Researcher: The target is an HTH cro/C1-type domain-containing protein from Actinomycetes: MAALLREALGGSLRRVRTDQGRTLREVSTDARVSLGYLSEIERGQKEASSELLSAICHALDVEVADLLLDVSTAMRRRTTIAEDTKVVIPPPADSAAAGRPRGTSALSAA

The starting nanobody, numbered sequentially along its chain, is: QVQLQESGGGLVQAGGSLRLSCTTSGRTSILKVVSWFRQAPGEEREFVGAISGRSGRTYYADSVKGRFTISRDNAKNTFYLQMNSLKTEDTAVYYCAAAVTGLSIRDTEAYDYWGQGTQVTVSS

Backbone model:
């Protein structure tokens, strides 16, 4: 759960930055954070405090609330994909049930 | 709701200039970014440039950098696209678009409101 949030948040920040055509150096300078630290945040390897997130969003010229909505949407998509994957791997008689490991499926059935 | 109306399109010679206007009305306070897109016949809509409603920062496609300028007049709820040094390749229908977020300024799917378009034709 925490890794999923960090990754979704980092991904959203990266998409906003690259969509604007701005470099890590450019945004890190405006946000007053190191280039390496911003890079780690974007890759989901570091957590940004609320104050740091606000500074990054200000540098990106976006509202924190809008960014968090994008993060929420991204997390829901990942959850929906996982649910669809479990549903898509049932053991019907005429499907590729042999390709699904039972150990993992037993966890899904719980 | 928000409505957008483009104007100022027409025929212009290569090397010439033209200014497009996008007048916004309705609940314009919710808009975070206003952008210009263009579409030549048989092509997909292409990002031209954007202006942030919050900061006024502008963004441009590489193909128009240095030739096109976006500005705004808040008193008139109007955004402008000043097009200089026009080329025949700039011939297209130009659309004004607006979004309630600023997250994906180059993606047409990010835009909630669209104008009807205005034709710009650059003759050689």
């Amino acid at each position: 759960m925490a890794a999923l949030l960090r990754e979704a948040l980092g991904g959203s920040l990266r998409r906003v930055r690259t969509d604007q055509g701005r470099t890590l150096r450019e945004v890190s300078t405006d946000a007053r954070v190191s280039l390496g630290y911003l890079s780690e945040i974007e890759r989901g390897q570091k957590e940004a405090s609320s104050e740091l997130l606000s500074a990054i969003c200000h540098a990106l010229d976006v509202e924190v609330a809008d960014l968090l909505l994008d993060v929420s949407t991204a997390m829901r998509r990942r959850t929906t994909i996982a649910e669809d994957t479990k549903v898509v791997i049932p053991p019907p008689a005429d499907s590729a049930a042999a390709g699904r490991p039972r150990g993992t499926s037993a966890l899904s059935a719980a | 709701q928000v409505q957008l109306q483009e104007s100022g399109g027409g025929l212009v010679q290569a090397g010439g200039s033209l200014r497009l206007s996008c007048t916004t009305s309705g609940r314009t306070s919710i808009l975070k970014v206003v952008s210009w897109f263009r579409q030549a016949p048989g092509e997909e809509r292409e990002f031209v440039g954007a202006i942030s409603g919050r900061s006024g920062r502008t963004y441009y496609a590489d193909s128009v950098k240095g030739r096109f300028t976006i500005s705004r007049d808040n008193a008139k709820n109007t955004f402008y696209l000043q097009m200089n040094s026009l080329k025949t390749e700039d011939t297209a229908v130009y659309y004004c678009a607006a979004a309630v977020t600023g997250l994906s300024i180059r993606d047409t799917e990010a835009y909630d409101y669209w104008g009807q378009g205005t034709q710009v034709t650059v003759s050689s």

Modeller: Every structure and outcome here is a computed prediction, with no binding measured.

Researcher: What happens with Ser52 to Tyr and Arg54 to Tyr in the binder's CDR2?

Modeller: Ser52 hydrogen-bonds to target Asp61, while Arg54 hydrogen-bonds to target His58 and forms a salt bridge with Glu63. Predicted binding is essentially unchanged, so the start remains the running best. Tyr52 hydrogen-bonds to target Gln20 and rests on Asp61, while Tyr54 only grazes His58. New salt bridges, from binder Lys32 and Arg57 to target Glu63 and Asp61 respectively, may offset the losses.

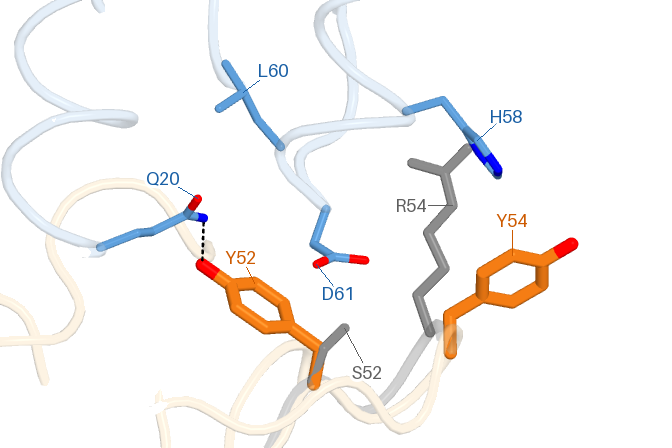
Ser52 to Tyr and Arg54 to Tyr, with old side chains gray, new ones orange, and target Gln20, His58, Leu60 and Asp61 blue. Only one of the repeated predictions is pictured each time, with dashes for its possible hydrogen bonds; the description keeps to bonds found in a majority of the models.

Researcher: And Val100 to Leu, Asp107 to Asn and Asp112 to Asn in CDR3?

Modeller: Val100 brushes target Asp66, and neither aspartate has a lasting contact. Predicted affinity rises, making this mutant the running best. The contacts stay the same and don't explain the gain. Shedding negative charge may suit this acidic site, but no single substitution can be credited.

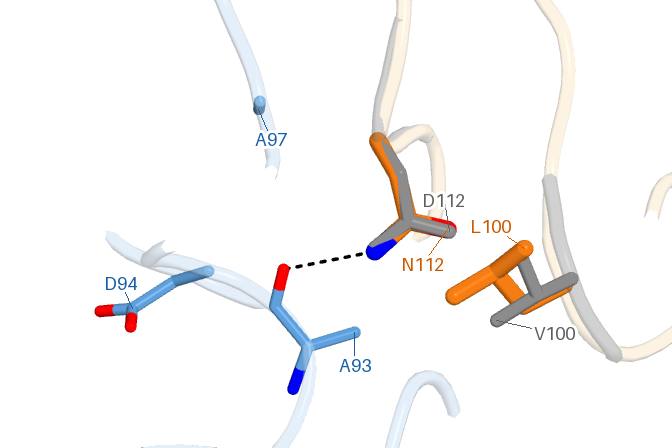
Val100 to Leu and Asp112 to Asn, with target Ala93, Asp94 and Ala97.

Researcher: What about Gly102 to Leu in the same loop?

Modeller: Gly102 lightly touches target Val16, Gln20 and Val62. The substitution is predicted to be helpful and is carried forward. Leu102 makes a backbone hydrogen bond to target Gln20 and lies against Asp61. The pose shifts, and binder Thr101 and Leu103 lose their packing on target Asp66 and Val16 respectively. Leucine adds surface and restricts the backbone more than glycine, which may settle the loop in a better position.

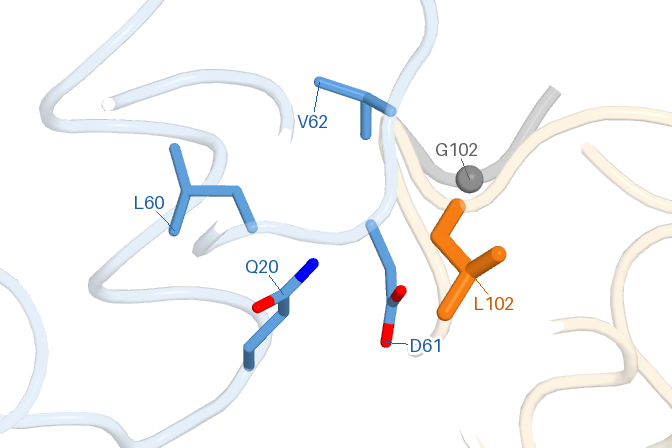
Gly102 to Leu, with target Gln20, Leu60, Asp61 and Val62.

Researcher: Suppose the binder takes Tyr59 to Gln, Ser104 to His and Arg106 to Asp.

Modeller: Tyr59 in CDR2 rests against target Gln20. In CDR3, Ser104 grazes target Asp19, while Arg106 packs against that residue and hydrogen-bonds to its backbone. Predicted binding is greatly reduced, and the running best stands. The mutant has no reliable placement, so its contacts are unknown. Losing the aromatic ring, or putting an acid beside target Asp19, could be responsible.

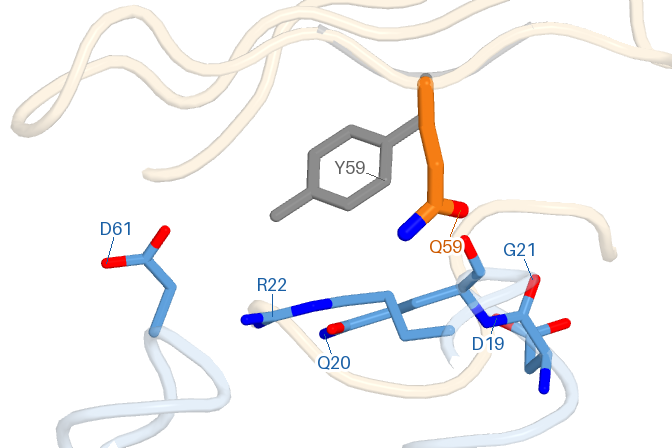
Tyr59 to Gln, overlaid on the earlier pose, with target Asp19, Gln20, Arg22 and Asp61.

Researcher: How does Tyr59 to Glu fare with Ile105 to Val?

Modeller: Both original residues lean on target Gln20, and Ile105 in CDR3 also makes a backbone hydrogen bond to Asp19. Predicted affinity falls sharply, so the pair is dropped. Again the pose is too uncertain to read. Both replacements are smaller and may leave target Gln20 poorly covered.

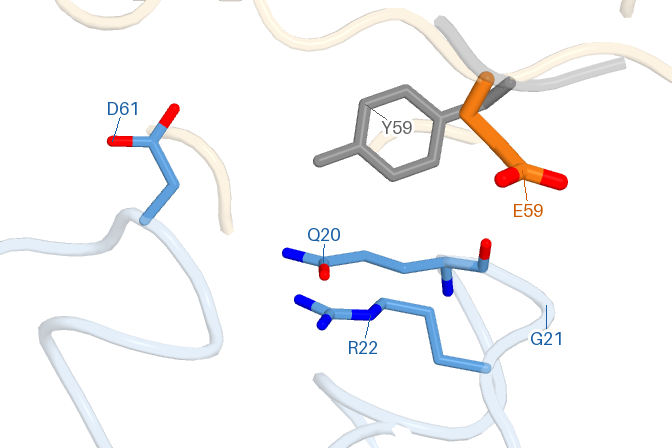
Tyr59 to Glu, with target Gln20, Gly21, Arg22 and Asp61.

Researcher: What of Lys32 to Arg in CDR1 with Gly53 to Leu in CDR2?

Modeller: In the running best, neither residue touches the target consistently. Predicted binding is improved, and both substitutions are kept. Arg32 just reaches target Glu63, and Leu53 makes no stable contact, so the contacts leave the gain largely unexplained.

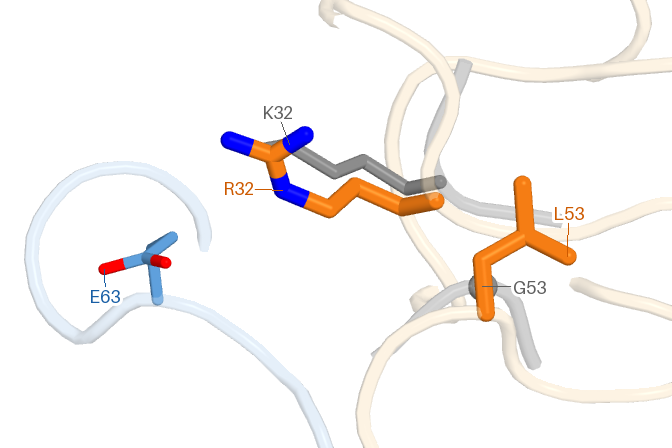
Lys32 to Arg and Gly53 to Leu, with target Glu63.

Researcher: And Tyr59 to Leu with Arg106 to Asn?

Modeller: Tyr59 still covers target Gln20, and Arg106 holds target Asp19. This pair is predicted to be very harmful and is discarded. Leu59 keeps the packing, but Asn106 hardly reaches Asp19. Hydrogen bonds from binder Ser55 to target Asp61 and from binder Ile105 to target Asp19 also disappear. Arginine's long side chain may brace this part of CDR3, though the loss of tyrosine could matter too.

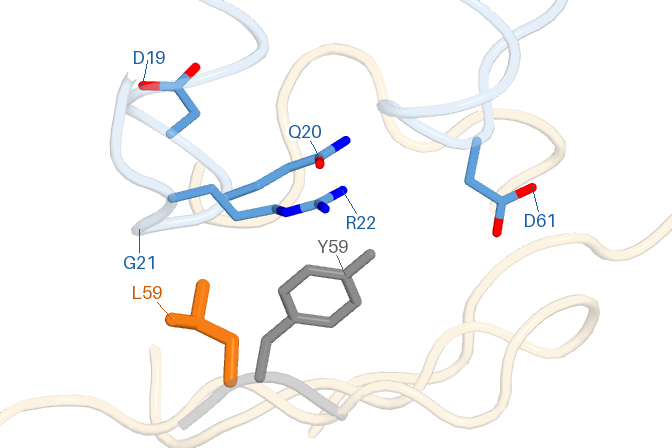
Tyr59 to Leu, with target Asp19, Gln20, Arg22 and Asp61.

Researcher: What do Ser52 to Arg, Ser104 to Arg and Arg106 to Asn do together?

Modeller: Ser52 hydrogen-bonds to target Asp61, while Ser104 skims target Asp19 and Arg106 bonds to its backbone. Predicted affinity falls steeply, and none is kept. No dependable pose emerges. Extra positive charge seems insufficient by itself, and the result fits a need for Arg106 without isolating it.

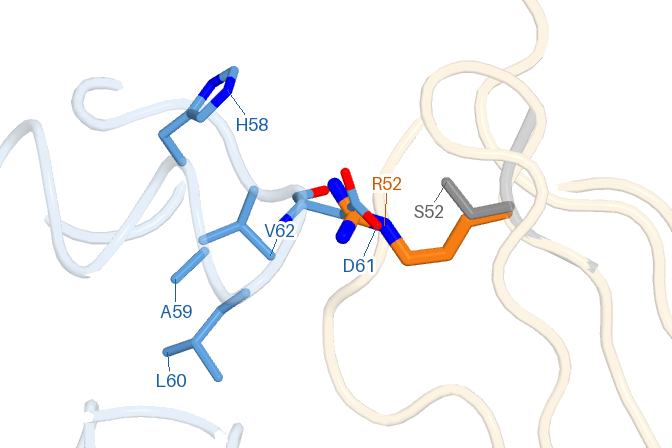
Ser52 to Arg, overlaid on the earlier pose, with target His58 through Val62.

Researcher: How about Arg32 to Lys, Ser104 to Gly and Ile105 to Leu?

Modeller: Arg32 and Ser104 make glancing contact with target Glu63 and Asp19 respectively. Ile105 has its backbone bond to Asp19 and rests on target Gln20. Predicted binding is reduced, so the running best stays. The replacements keep those contacts, but binder Leu102 loses its backbone hydrogen bond to Gln20, while binder Leu103 regains target Val16. That exchange may be unfavorable.

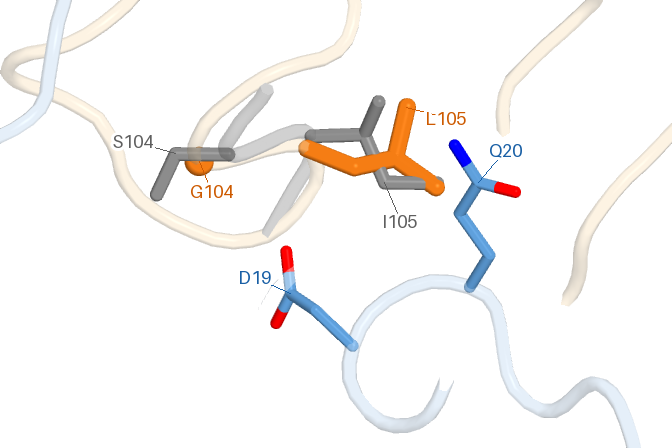
Ile105 to Leu and Ser104 to Gly, with target Asp19 and Gln20.

Researcher: And just Ser104 to Gly and Ile105 to Leu?

Modeller: They start from the same contacts with target Asp19 and Gln20. The pair is predicted to be harmful and is set aside. The same exchange of contacts follows, so it doesn't require the change at binder position 32. Glycine's flexibility or leucine's different branching may reshape the loop.

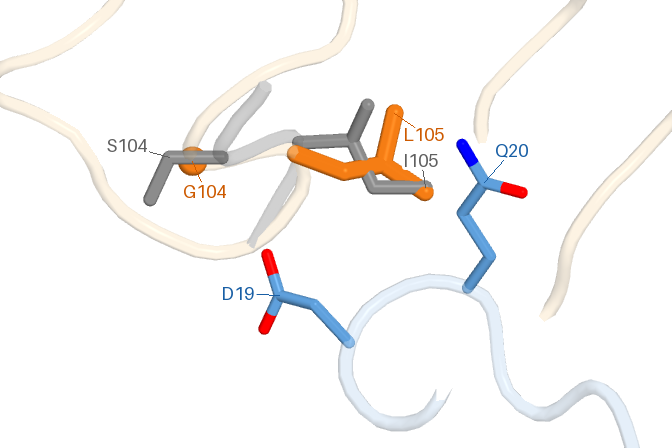
Ile105 to Leu and Ser104 to Gly, with target Asp19 and Gln20.

Researcher: What does Ser52 to Asn do alone?

Modeller: Ser52 has its hydrogen bond to target Asp61. Predicted affinity falls, and serine stays. Asn52 keeps that bond, yet binder Ser55 loses its own bond to Asp61, binder Leu102 stops packing there, and binder Arg54 loses its bond to the backbone of target His58. Asparagine's bonding geometry may unsettle its neighbors. Size alone is a poor explanation, since tyrosine is tolerated here in the first mutant.

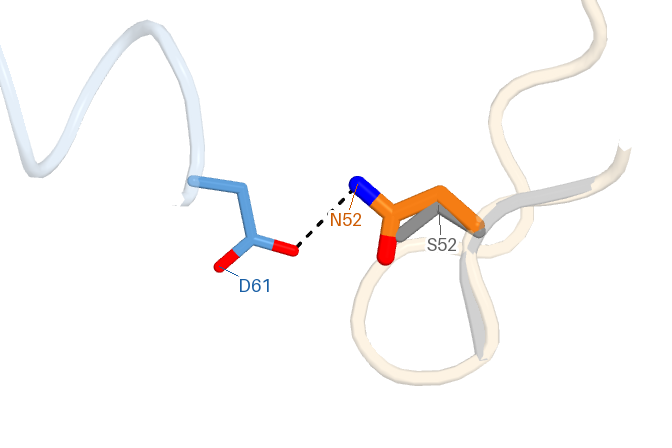
Ser52 to Asn, with target Asp61.

Researcher: And Ser55 to Asn, also in CDR2?

Modeller: Ser55 likewise hydrogen-bonds to target Asp61. This substitution is predicted to be harmless, though it isn't adopted. Asn55 only brushes Asp61, suggesting that the bond is dispensable while other binder residues hold that aspartate.

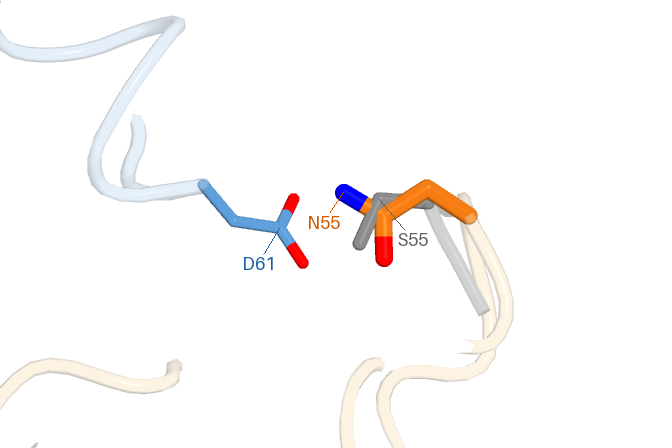
Ser55 to Asn, with target Asp61.

Researcher: What follows from Arg54 to Glu, Leu100 to Val and Leu103 to Val?

Modeller: Arg54 lies against target His58, bonds to its backbone and forms a salt bridge with Asp61. Leu100 grazes target Asp66, and Leu103 sits against target Val62, Asp66 and Leu67. Predicted binding is reduced, and the mutant is dropped. In a shifted pose, Glu54 scarcely meets Asp61 and Val100 still grazes Asp66. Val103 trades target Leu67 for Val16 and Asp70, while binder Thr101 gains packing and a hydrogen bond with Asp66. Replacing a salt bridge with like charges is a plausible cause, but the shorter valines may contribute.

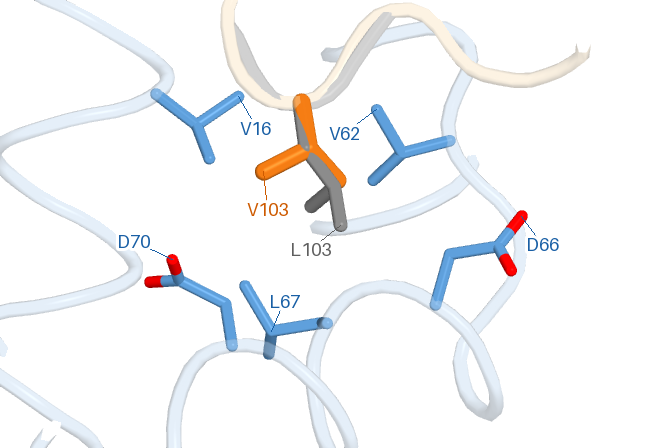
Leu103 to Val, with target Val16, Val62, Asp66, Leu67 and Asp70.

Researcher: How do Thr101 to Asn and Asn107 to Asp fare?

Modeller: Thr101 lightly touches target Val62 and Asp66, and Asn107 has no persistent contact. Predicted binding is about unchanged, leaving the running best in place. Asn101 skims Asp66, and Asp107 finds no steady partner. Both positions seem peripheral, which hints that position 107 contributes little to the earlier gain.

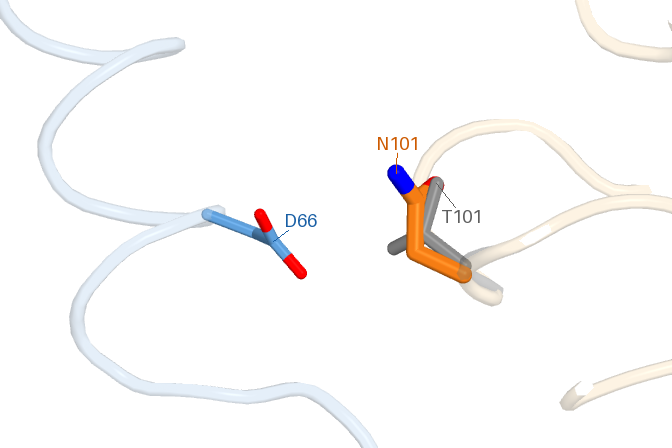
Thr101 to Asn, with target Asp66.

Researcher: What if Ser104 to Gly and Ile105 to Leu come with Asn112 to Asp?

Modeller: Ser104 brushes target Asp19, Ile105 engages both Asp19 and Gln20, and Asn112 has no regular contact. Predicted affinity falls, so none is retained. Leu105 still rests on target Gln20 but loses its backbone bond to Asp19, and binder Leu102 again loses its bond to Gln20. The pair at 104 and 105 is already unfavorable alone, so Asp112's role is unclear.

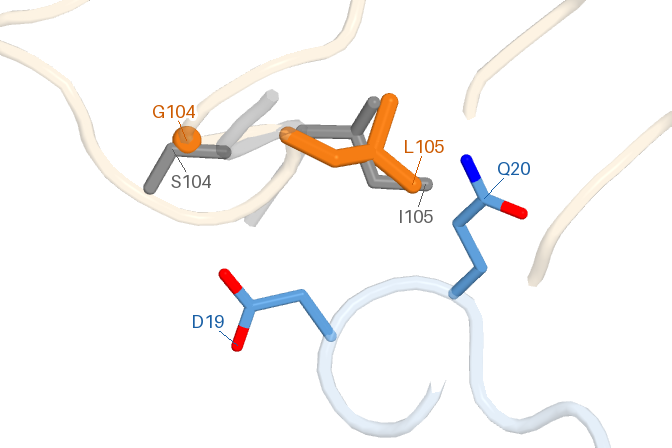
Ile105 to Leu and Ser104 to Gly, with target Asp19 and Gln20.

Researcher: And Ser52 to Gly?

Modeller: Ser52 supplies a hydrogen bond to target Asp61. The substitution is predicted to be harmless, and the running best stands. Gly52 makes only faint contact with Asp61. Binder Arg54 gives up its bond to the backbone of target His58 but gains a salt bridge with target Glu63, which may compensate.

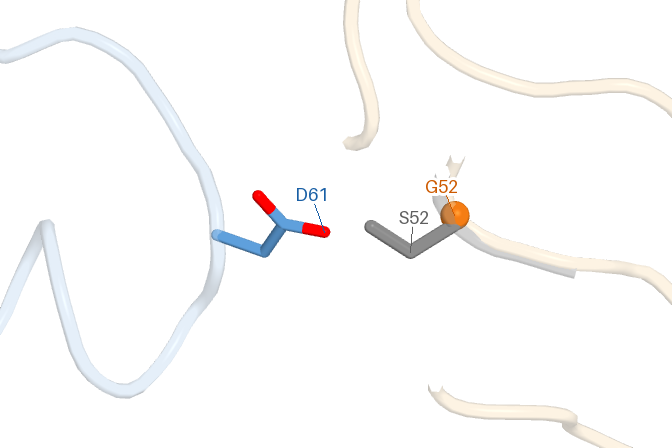
Ser52 to Gly, with target Asp61.

Researcher: Which design is best overall?

Modeller: It carries Lys32 to Arg, Gly53 to Leu, Val100 to Leu, Gly102 to Leu, Asp107 to Asn and Asp112 to Asn. Predicted binding is greatly improved over the start, and the interface is modelled with confidence. Its sequence is: QVQLQESGGGLVQAGGSLRLSCTTSGRTSILRVVSWFRQAPGEEREFVGAISLRSGRTYYADSVKGRFTISRDNAKNTFYLQMNSLKTEDTAVYYCAAALTLLSIRNTEAYNYWGQGTQVTVSS

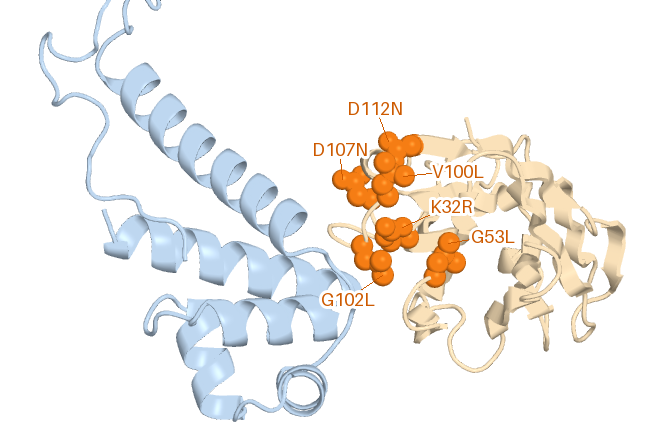
The whole final complex, with the target pale blue, the binder pale orange and side chains that differ from the start as orange spheres.

Researcher: What does this target want from a binder?

Modeller: The predictions favor a CDR3 that combines hydrophobic packing with backbone hydrogen bonds. Binder Leu102, the only gain isolated to one substitution, spans target Gln20 and Asp61. Leu103 covers target Val62, Asp66 and Leu67, while Ile105 and the long Arg106 hold target Asp19. In CDR2, they favor aromatic Tyr59 against target Gln20, with Arg54 and small serines around target Asp61, although either serine's hydrogen bond can be spared. Less negative charge on the binder may also help.

They disfavor Asn at binder position 52, Gly104 combined with Leu105, and possibly an acid at 54. Every mutant replacing Tyr59 or Arg106 loses heavily in predicted affinity, so although neither is changed alone, both are safest kept.